# Shaping a minibinder for a bacterial nucleotidyltransferase

A phenylalanine stands out at this binding site, an aromatic side chain on a strand flanked by arginine-rich surfaces. The target is a nucleotidyltransferase family protein from a Deltaproteobacteria bacterium, possibly a single domain of it, and the binder has 75 residues.

Target sequence: MDLIAELESLVDALDREGVEYALCGGLALGLHGHPRATMDIDLLVRPEQLADAIRVARGNGFDLPARKMVFGLRTGIPREVQRVSKVDPHSNDLMPLDLLLVNAELEAVWRSRMAFDVGGHRMIVVSRDGLATMKRIAGRPQDLVDLAKLEGRSENDGTVE

Starting binder: MSEEEEKKKIIEEFEEKFKEVGAKLKKTDDEVYVYNEDDDDEVIFDKNVDPKELKIQLKETLELFEDLKNGKEII

Structure prediction before any mutation:
């Protein structure tokens, strides 16, 4: 099961159904020039369209029932995620799809989302600054590694201007 | 064995495993959920999940909490 092919199929379905999204997480990091191994598809969605996003995802084979995940429930601004998973028919491994809910802390990230051309497919992706913001908010060790890569680009990007 | 009895056995199988990673697996009349007391993180499972899917989701969630403990990204 090809993660990029699954992403392309999923975003085409979301577009057809009028469900807005923005790609984030490890795949978005790769599109901003810092690819690393990842098994998940991570999408920002508005809470008002969550049910529609889950329905579309189920139609694309992400049909292991949704789990509601809440991080930092008591100790911060809660971050809400709905996870649905697709079973890889060849390996029996899971491909998680995480639907992150846009909250007040993420509104600027949502507004700055931008179109990418990925192999002839139009995809909506969080901006580089938006992704950095999300990594800063999450703040776990891997997020800080990712953030350092995003922040280090300006001096060593190969263009001196 | 009824679907609910099967789910109960699956939950009992995972309870100790979650304690080992600093979480609690609980079942109420309305929900099955995992709660991390230290970080106040919560995972709530769809109440309509069948026993086979519940076991898969619990295994995946256990791996998630192990990853969180080891500093892997959430999203």

That phenylalanine is the target's F71. The binder's third strand pairs with target residues K68 to V70, its second helix lies against target L64, R67 and R83, and its tail reaches target R140 and Q142.

All structures and binding changes here are computed, with none measured. Each mutant is built on the reference, the best design so far, and replaces it only if predicted to bind better. Mutated positions always belong to the binder.

## 1. Positions 40, 44 and 73

What follows from D to V at position 40, I to W at 44 and E to Y at 73? D40 and E73 form salt bridges with target R74 and R36, while I44 pairs with target K68.

Prediction: The mutant binds worse. W44 keeps the pairing, but both salt bridges and the hydrogen bonds at position 40 disappear. Losing these polar links probably matters, though the mutations are not separated.

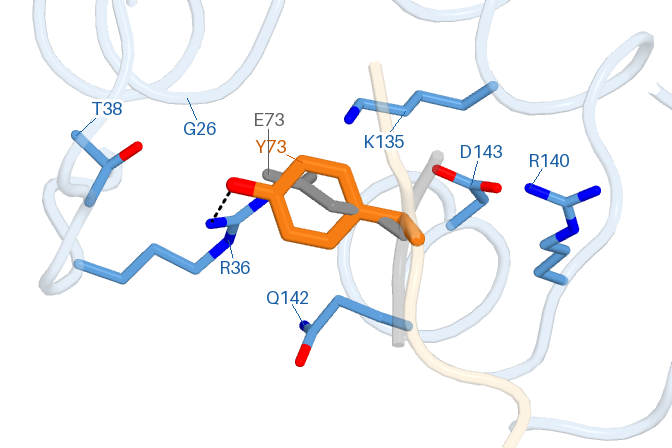
E to Y at position 73 near target R36, K135 and Q142, with the old side chain gray, the new one orange and target residues blue. Dashes in these pictures mark polar contacts in a single prediction; the text goes by what most predictions agree on, which may be fewer bonds.

## 2. Positions 39 and 57

How does the binder take D to N at position 39 with Q to E at 57? D39 grazes target G72 to T75 and R140. Q57 rests on target L64 and R67 and hydrogen-bonds to the P65 backbone.

Prediction: Binding is worse. E57 only brushes P65 and R67, and nearby packing loosens. Glutamate cannot donate glutamine's hydrogen bond and may suit this partly hydrophobic patch poorly, although N39 could contribute.

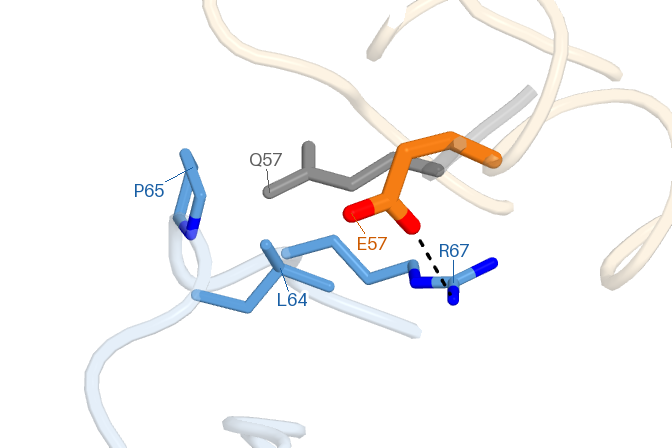
Q to E at position 57, with target L64, P65 and R67.

## 3. Position 42

What does E to D at position 42 do? E42 pairs with target V70 through its backbone.

Prediction: This mutant binds better and becomes the reference. D42 keeps the pairing, and binder D40 gains hydrogen bonds to the backbone of target G72 and L73, despite some lost packing. The shorter side chain may help the strand settle against that loop.

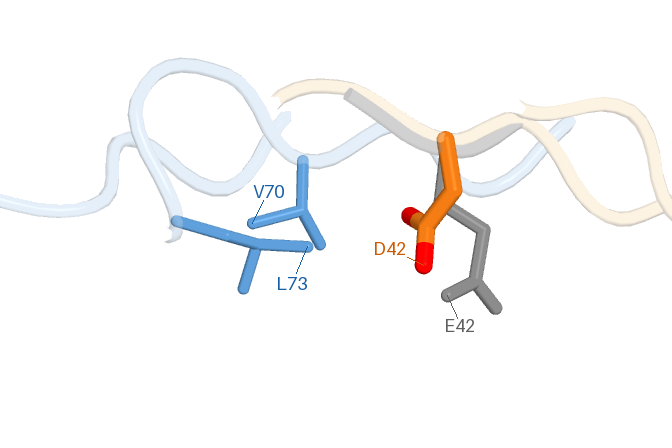
E to D at position 42, with target V70 and L73.

## 4. Positions 43, 44 and 68

What about V to T at position 43, I to L at 44 and L to R at 68? V43 touches target R67 and M69, I44 pairs with target K68, and L68 covers target F71 and R140.

Prediction: The mutant binds far worse, and no reliable complex emerges. Arginine beside target R140 could be repelled, and threonine makes a packing position polar, but the cause is unresolved.

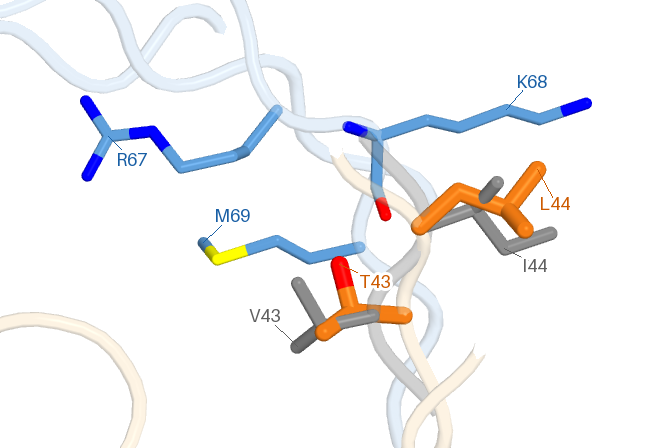
V to T at position 43 and I to L at 44, laid onto the reference pose beside target R67, K68 and M69.

## 5. Position 43

How does V to W at position 43 fare alone? The valine sits against target R67 and M69.

Prediction: Binding is far worse, with no dependable placement for the binder. Tryptophan is probably too large to fit where the two strands meet.

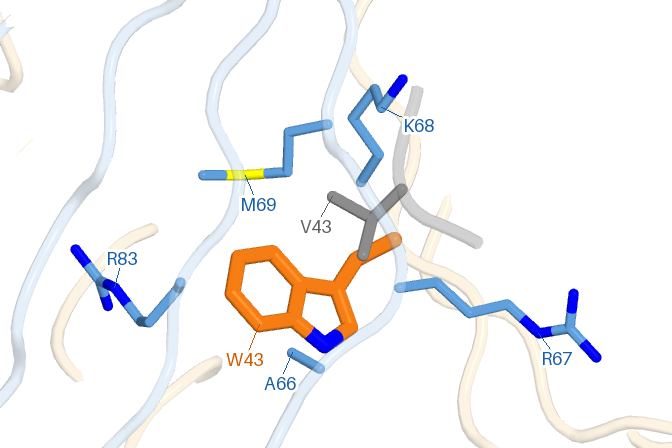
V to W at position 43, with target R67, M69 and R83.

## 6. Positions 42 and 71

What comes of D to E at position 42 plus G to T at 71? D42 pairs with target V70, and G71 skims target R140 and P141.

Prediction: The pair binds far worse and leaves the binder's placement uncertain. Since the starting design docks with E42, suspicion falls on threonine, whose branched side chain may restrict the tail.

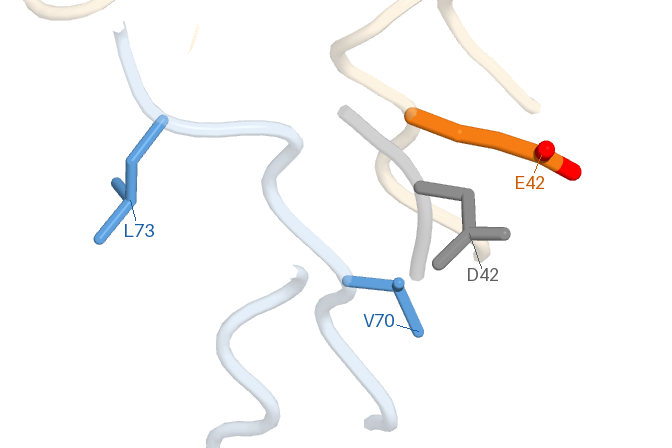
D to E at position 42, with target V70 and L73.

## 7. Positions 57 and 60

How do Q to I at position 57 and E to D at 60 affect the helix? Q57 contacts target L64, P65 and R67. E60 bridges to target R67 and R83, hydrogen-bonds to S85 and touches L94.

Prediction: Binding is better, so both mutations carry forward. I57 lies against L64, P65 and R67, while D60 keeps both salt bridges without the S85 bond. Hydrophobic packing beside a compact acid plausibly suits this patch, though neither mutation is tested alone.

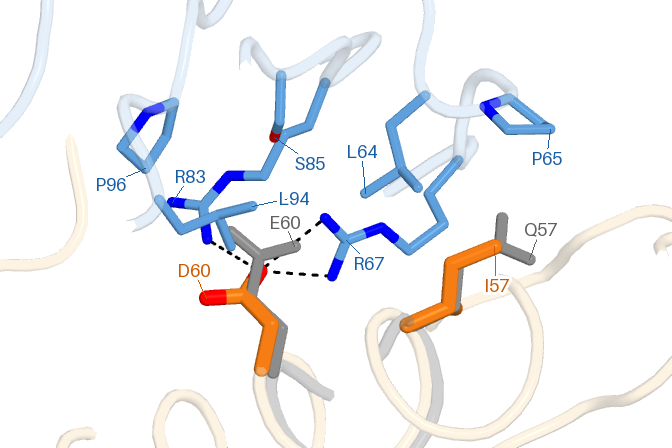
Q to I at position 57 and E to D at 60, with target L64, P65, R67 and R83.

## 8. Position 71

What happens with G to Y at position 71? The glycine makes only glancing contact with target R140 to Q142.

Prediction: The mutant binds far worse. Y71 leans on target G139 to P141, but binder E73 loses its salt bridge to target R36, and contacts with target L73 and R74 also go. The tail may need glycine's small size or flexibility.

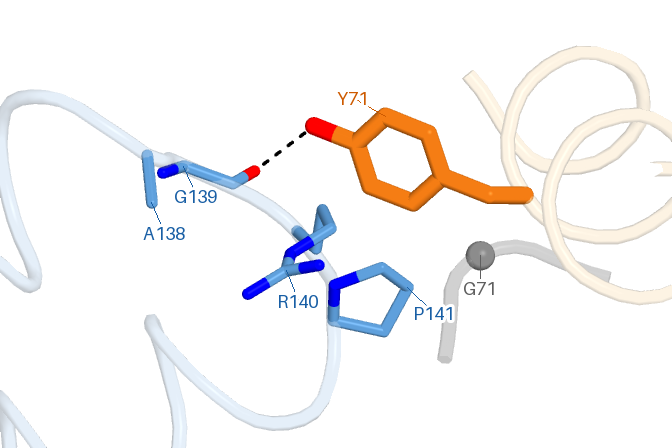
G to Y at position 71, with target G139, R140 and P141.

## 9. Positions 40, 45 and 75

What is the effect of D to N at position 40, F to Y at 45 and I to H at 75? D40 hydrogen-bonds along target G72 to T75, F45 touches target R67, and I75 meets target F71, V81 and L100.

Prediction: Together they bind far worse. Y45 and H75 keep the same partners, but N40 loses hydrogen bonds to G72 and T75. Aspartate probably fits this loop more closely, and histidine may be too polar for its hydrophobic neighbours.

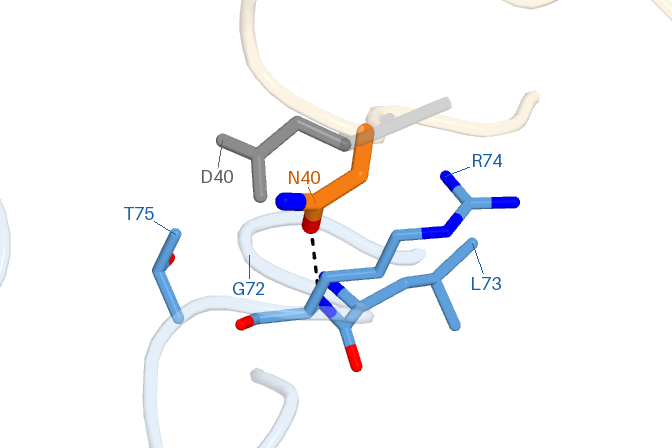
D to N at position 40, with target G72 to T75.

## 10. Position 68

What does L to S at position 68 change? The leucine lies against target F71 and R140.

Prediction: Binding becomes far worse. S68 hydrogen-bonds to R140, but neither it nor binder L64 now packs against F71. One polar bond apparently cannot replace a hydrophobic side chain here.

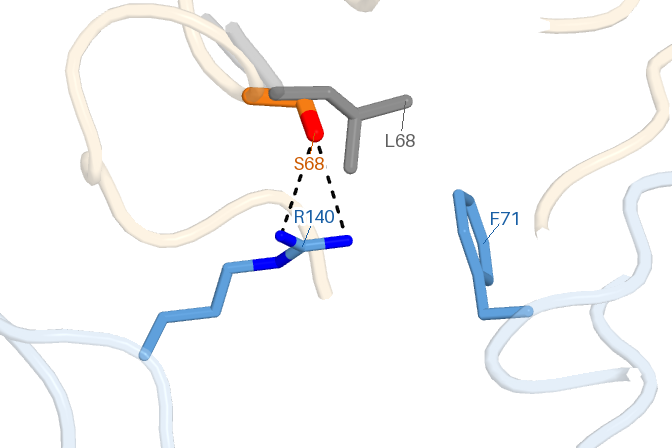
L to S at position 68, with target F71 and R140.

## 11. Positions 41, 72 and 73

What about D to S at position 41, K to E at 72 and E to S at 73? D41 touches target F71 and G72 and bridges to R140, while K72 grazes target R140 and Q142. E73 bridges to target R36 and K135 but lies near the acidic D143 and D146.

Prediction: This combination binds better and is the new reference. S41 stays on F71, the E72 backbone bonds to R140, and S73 hydrogen-bonds to K135 and D143. Binder D40 and D42 gain salt bridges to target R74. Relief of repulsion at position 73 is one plausible contributor.

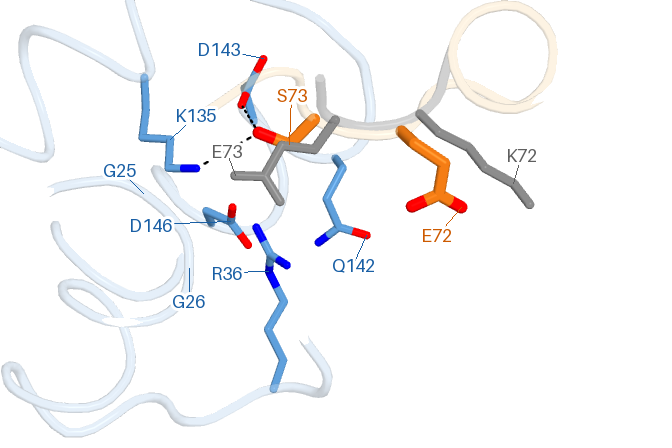
K to E at position 72 and E to S at 73, with target R36, K135, D143 and D146.

## 12. Positions 49 and 61

How do V to I at position 49 and T to A at 61 compare? V49 touches target P65, and T61 has no lasting target contact.

Prediction: Binding is about the same, so the reference stays. I49 still meets P65 and A61 stays clear of the target, suggesting some tolerance at both positions.

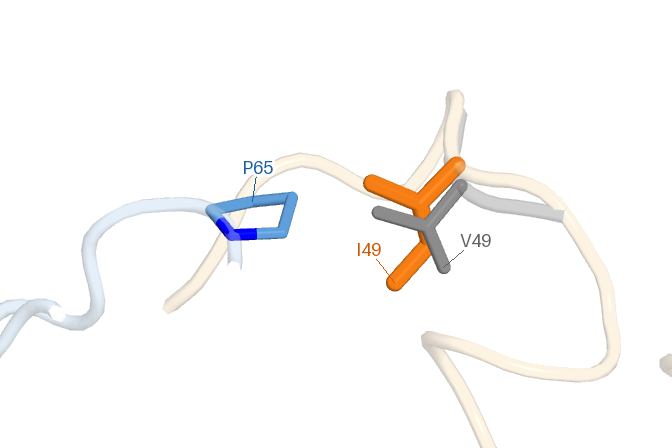
V to I at position 49, with target P65.

## 13. Positions 43 and 68

What results from V to A at position 43 with L to Q at 68? V43 rests on target R67, and L68 packs against target R140 and bonds to it through the backbone.

Prediction: The mutant binds far worse. A43 hardly reaches the target, and although Q68 touches F71 and R140, the tail loses contacts with target K135 and Q142. Alanine may be too small, glutamine too polar, or both.

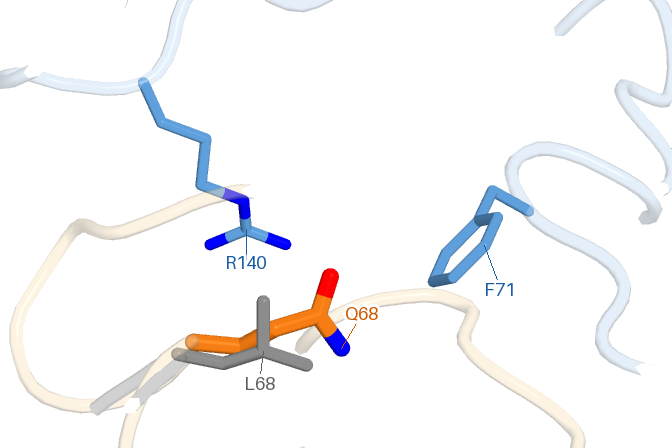
L to Q at position 68, with target F71 and R140.

## 14. Positions 40 and 43

What do D to W at position 40 and V to Y at 43 bring? D40 hydrogen-bonds along target G72 to T75 and bridges to R74, while V43 contacts target R67.

Prediction: Far worse binding results. Both rings only brush the target, and the polar network at position 40 vanishes. Their bulk probably disrupts the strand's close approach.

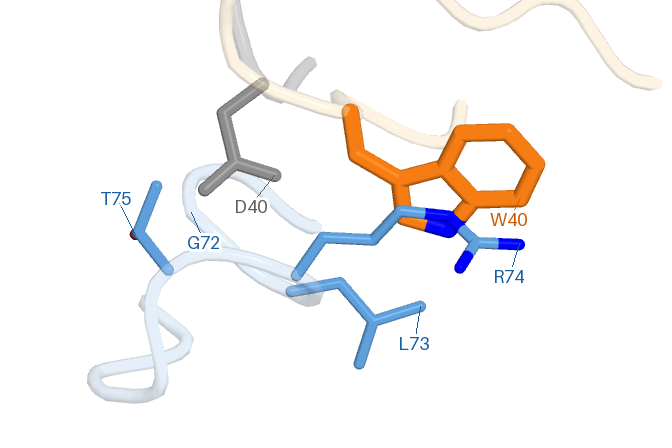
D to W at position 40, with target G72 to T75.

## 15. Positions 39, 42 and 68

How about D to G at position 39, D to M at 42 and L to I at 68? D39 grazes target R140, D42 pairs with target V70 and bridges to R74, and L68 rests on R140.

Prediction: Binding is essentially unchanged, and nothing carries forward. M42 keeps the pairing and touches target L73, while G39 and I68 make only light contact. Extra packing, including at binder I75, may offset the two lost salt bridges to R74.

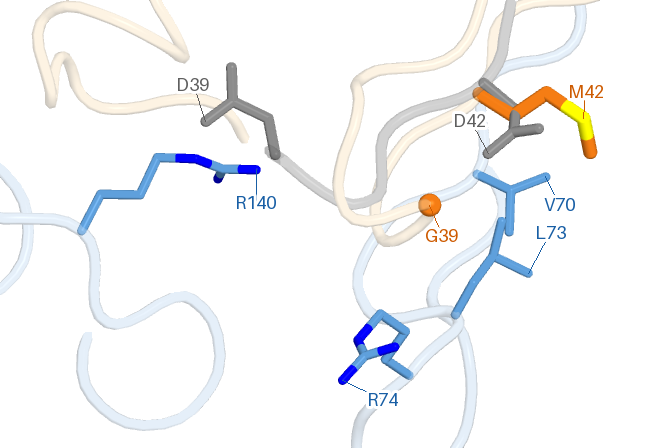
D to G at position 39 and D to M at 42, with target V70, L73, R74 and R140.

## 16. Positions 18 and 68

What follows from F to L at position 18 with L to I at 68? F18, in the first helix, has no lasting target contact. L68 packs against target R140 and makes a backbone bond to it.

Prediction: The mutant binds better and takes over as the reference. L18 stays off the target, I68 keeps the packing without the bond, and binder I75 loses contact with target M134 and K135. These contacts do not explain the gain.

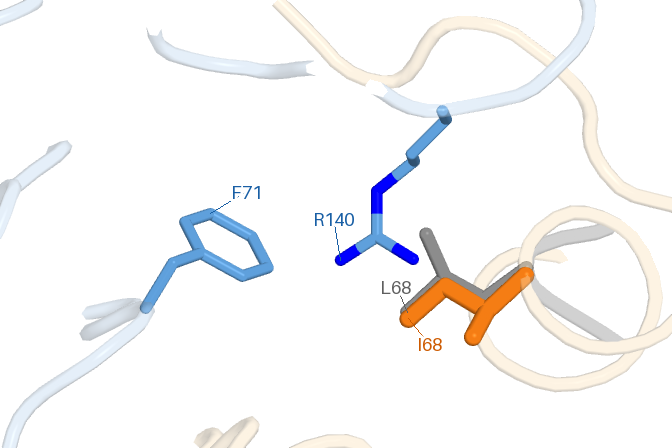
L to I at position 68, with target F71 and R140.

## 17. Positions 64 and 71

How does L to Q at position 64 combine with G to T at 71? Binder L64 skims target M69 and R83, and G71 shares a backbone hydrogen bond with target Q142.

Prediction: Binding is far worse, and the binder shifts. Q64 reaches target R67 and M69, but the Q142 bond and the pairing of I44 with target K68 are lost. This fits a need for glycine at 71, though Q64 may share responsibility.

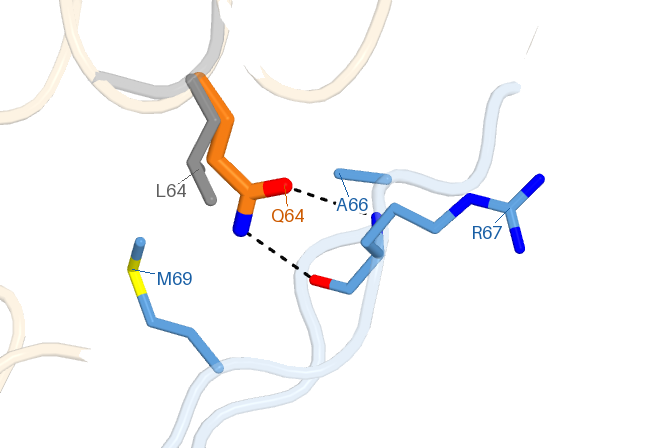
L to Q at position 64 beside target A66, R67 and M69, with the reference laid onto the mutant's pose.

## 18. Positions 41, 57 and 64

What comes of S to L at position 41, I to F at 57 and L to A at 64? S41 touches target F71 and hydrogen-bonds to R140, I57 lies on target L64 and R67, and binder L64 grazes target M69 and R83.

Prediction: The mutant binds worse. L41 keeps F71 but loses the hydrogen bond, F57 trades target L64 for P65, and A64 has no steady contact. Binder D39 also loses its salt bridge to R140. Several small losses probably add up.

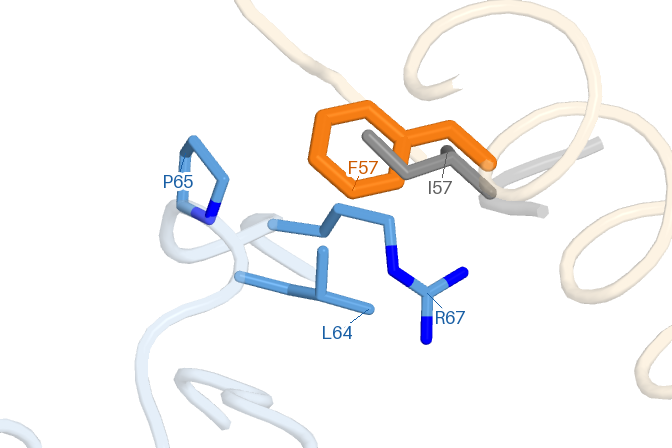
I to F at position 57, with target L64, P65 and R67.

## What this target wants

The best design is mutant 16, predicted to bind far better than the start, with a confidently modelled interface. It carries L18, S41, D42, I57, D60, I68, E72 and S73.

Final binder: MSEEEEKKKIIEEFEEKLKEVGAKLKKTDDEVYVYNEDDDSDVIFDKNVDPKELKIILKDTLELFEDIKNGESII

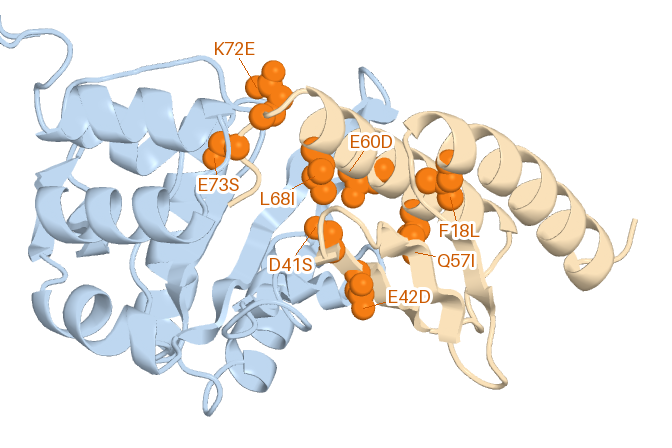
The final complex, with the target pale blue, the binder pale orange and side chains that differ from the start as orange spheres.

The predictions favor a binder strand whose positions 42 and 44 pair with target V70 and K68. Aspartate at 40 grips the target's G72 to T75 loop, aspartate outperforms glutamate at 42, and compact valine suits 43.

On the helix, they favor isoleucine at 57 against target L64, together with aspartate at 60 between target R67 and R83. Position 68 appears to need leucine or isoleucine against target R140. In the tail, the favored set is glycine at 71, serine at 73 beside the target's mixed charges, and isoleucines at 74 and 75 against target F71, V81 and L100.

The predictions argue most directly against tryptophan at 43, serine at 68 and tyrosine at 71, each tested alone. Combined mutations also caution against replacing D40, V43 or G71 with other residues, or making position 68 polar.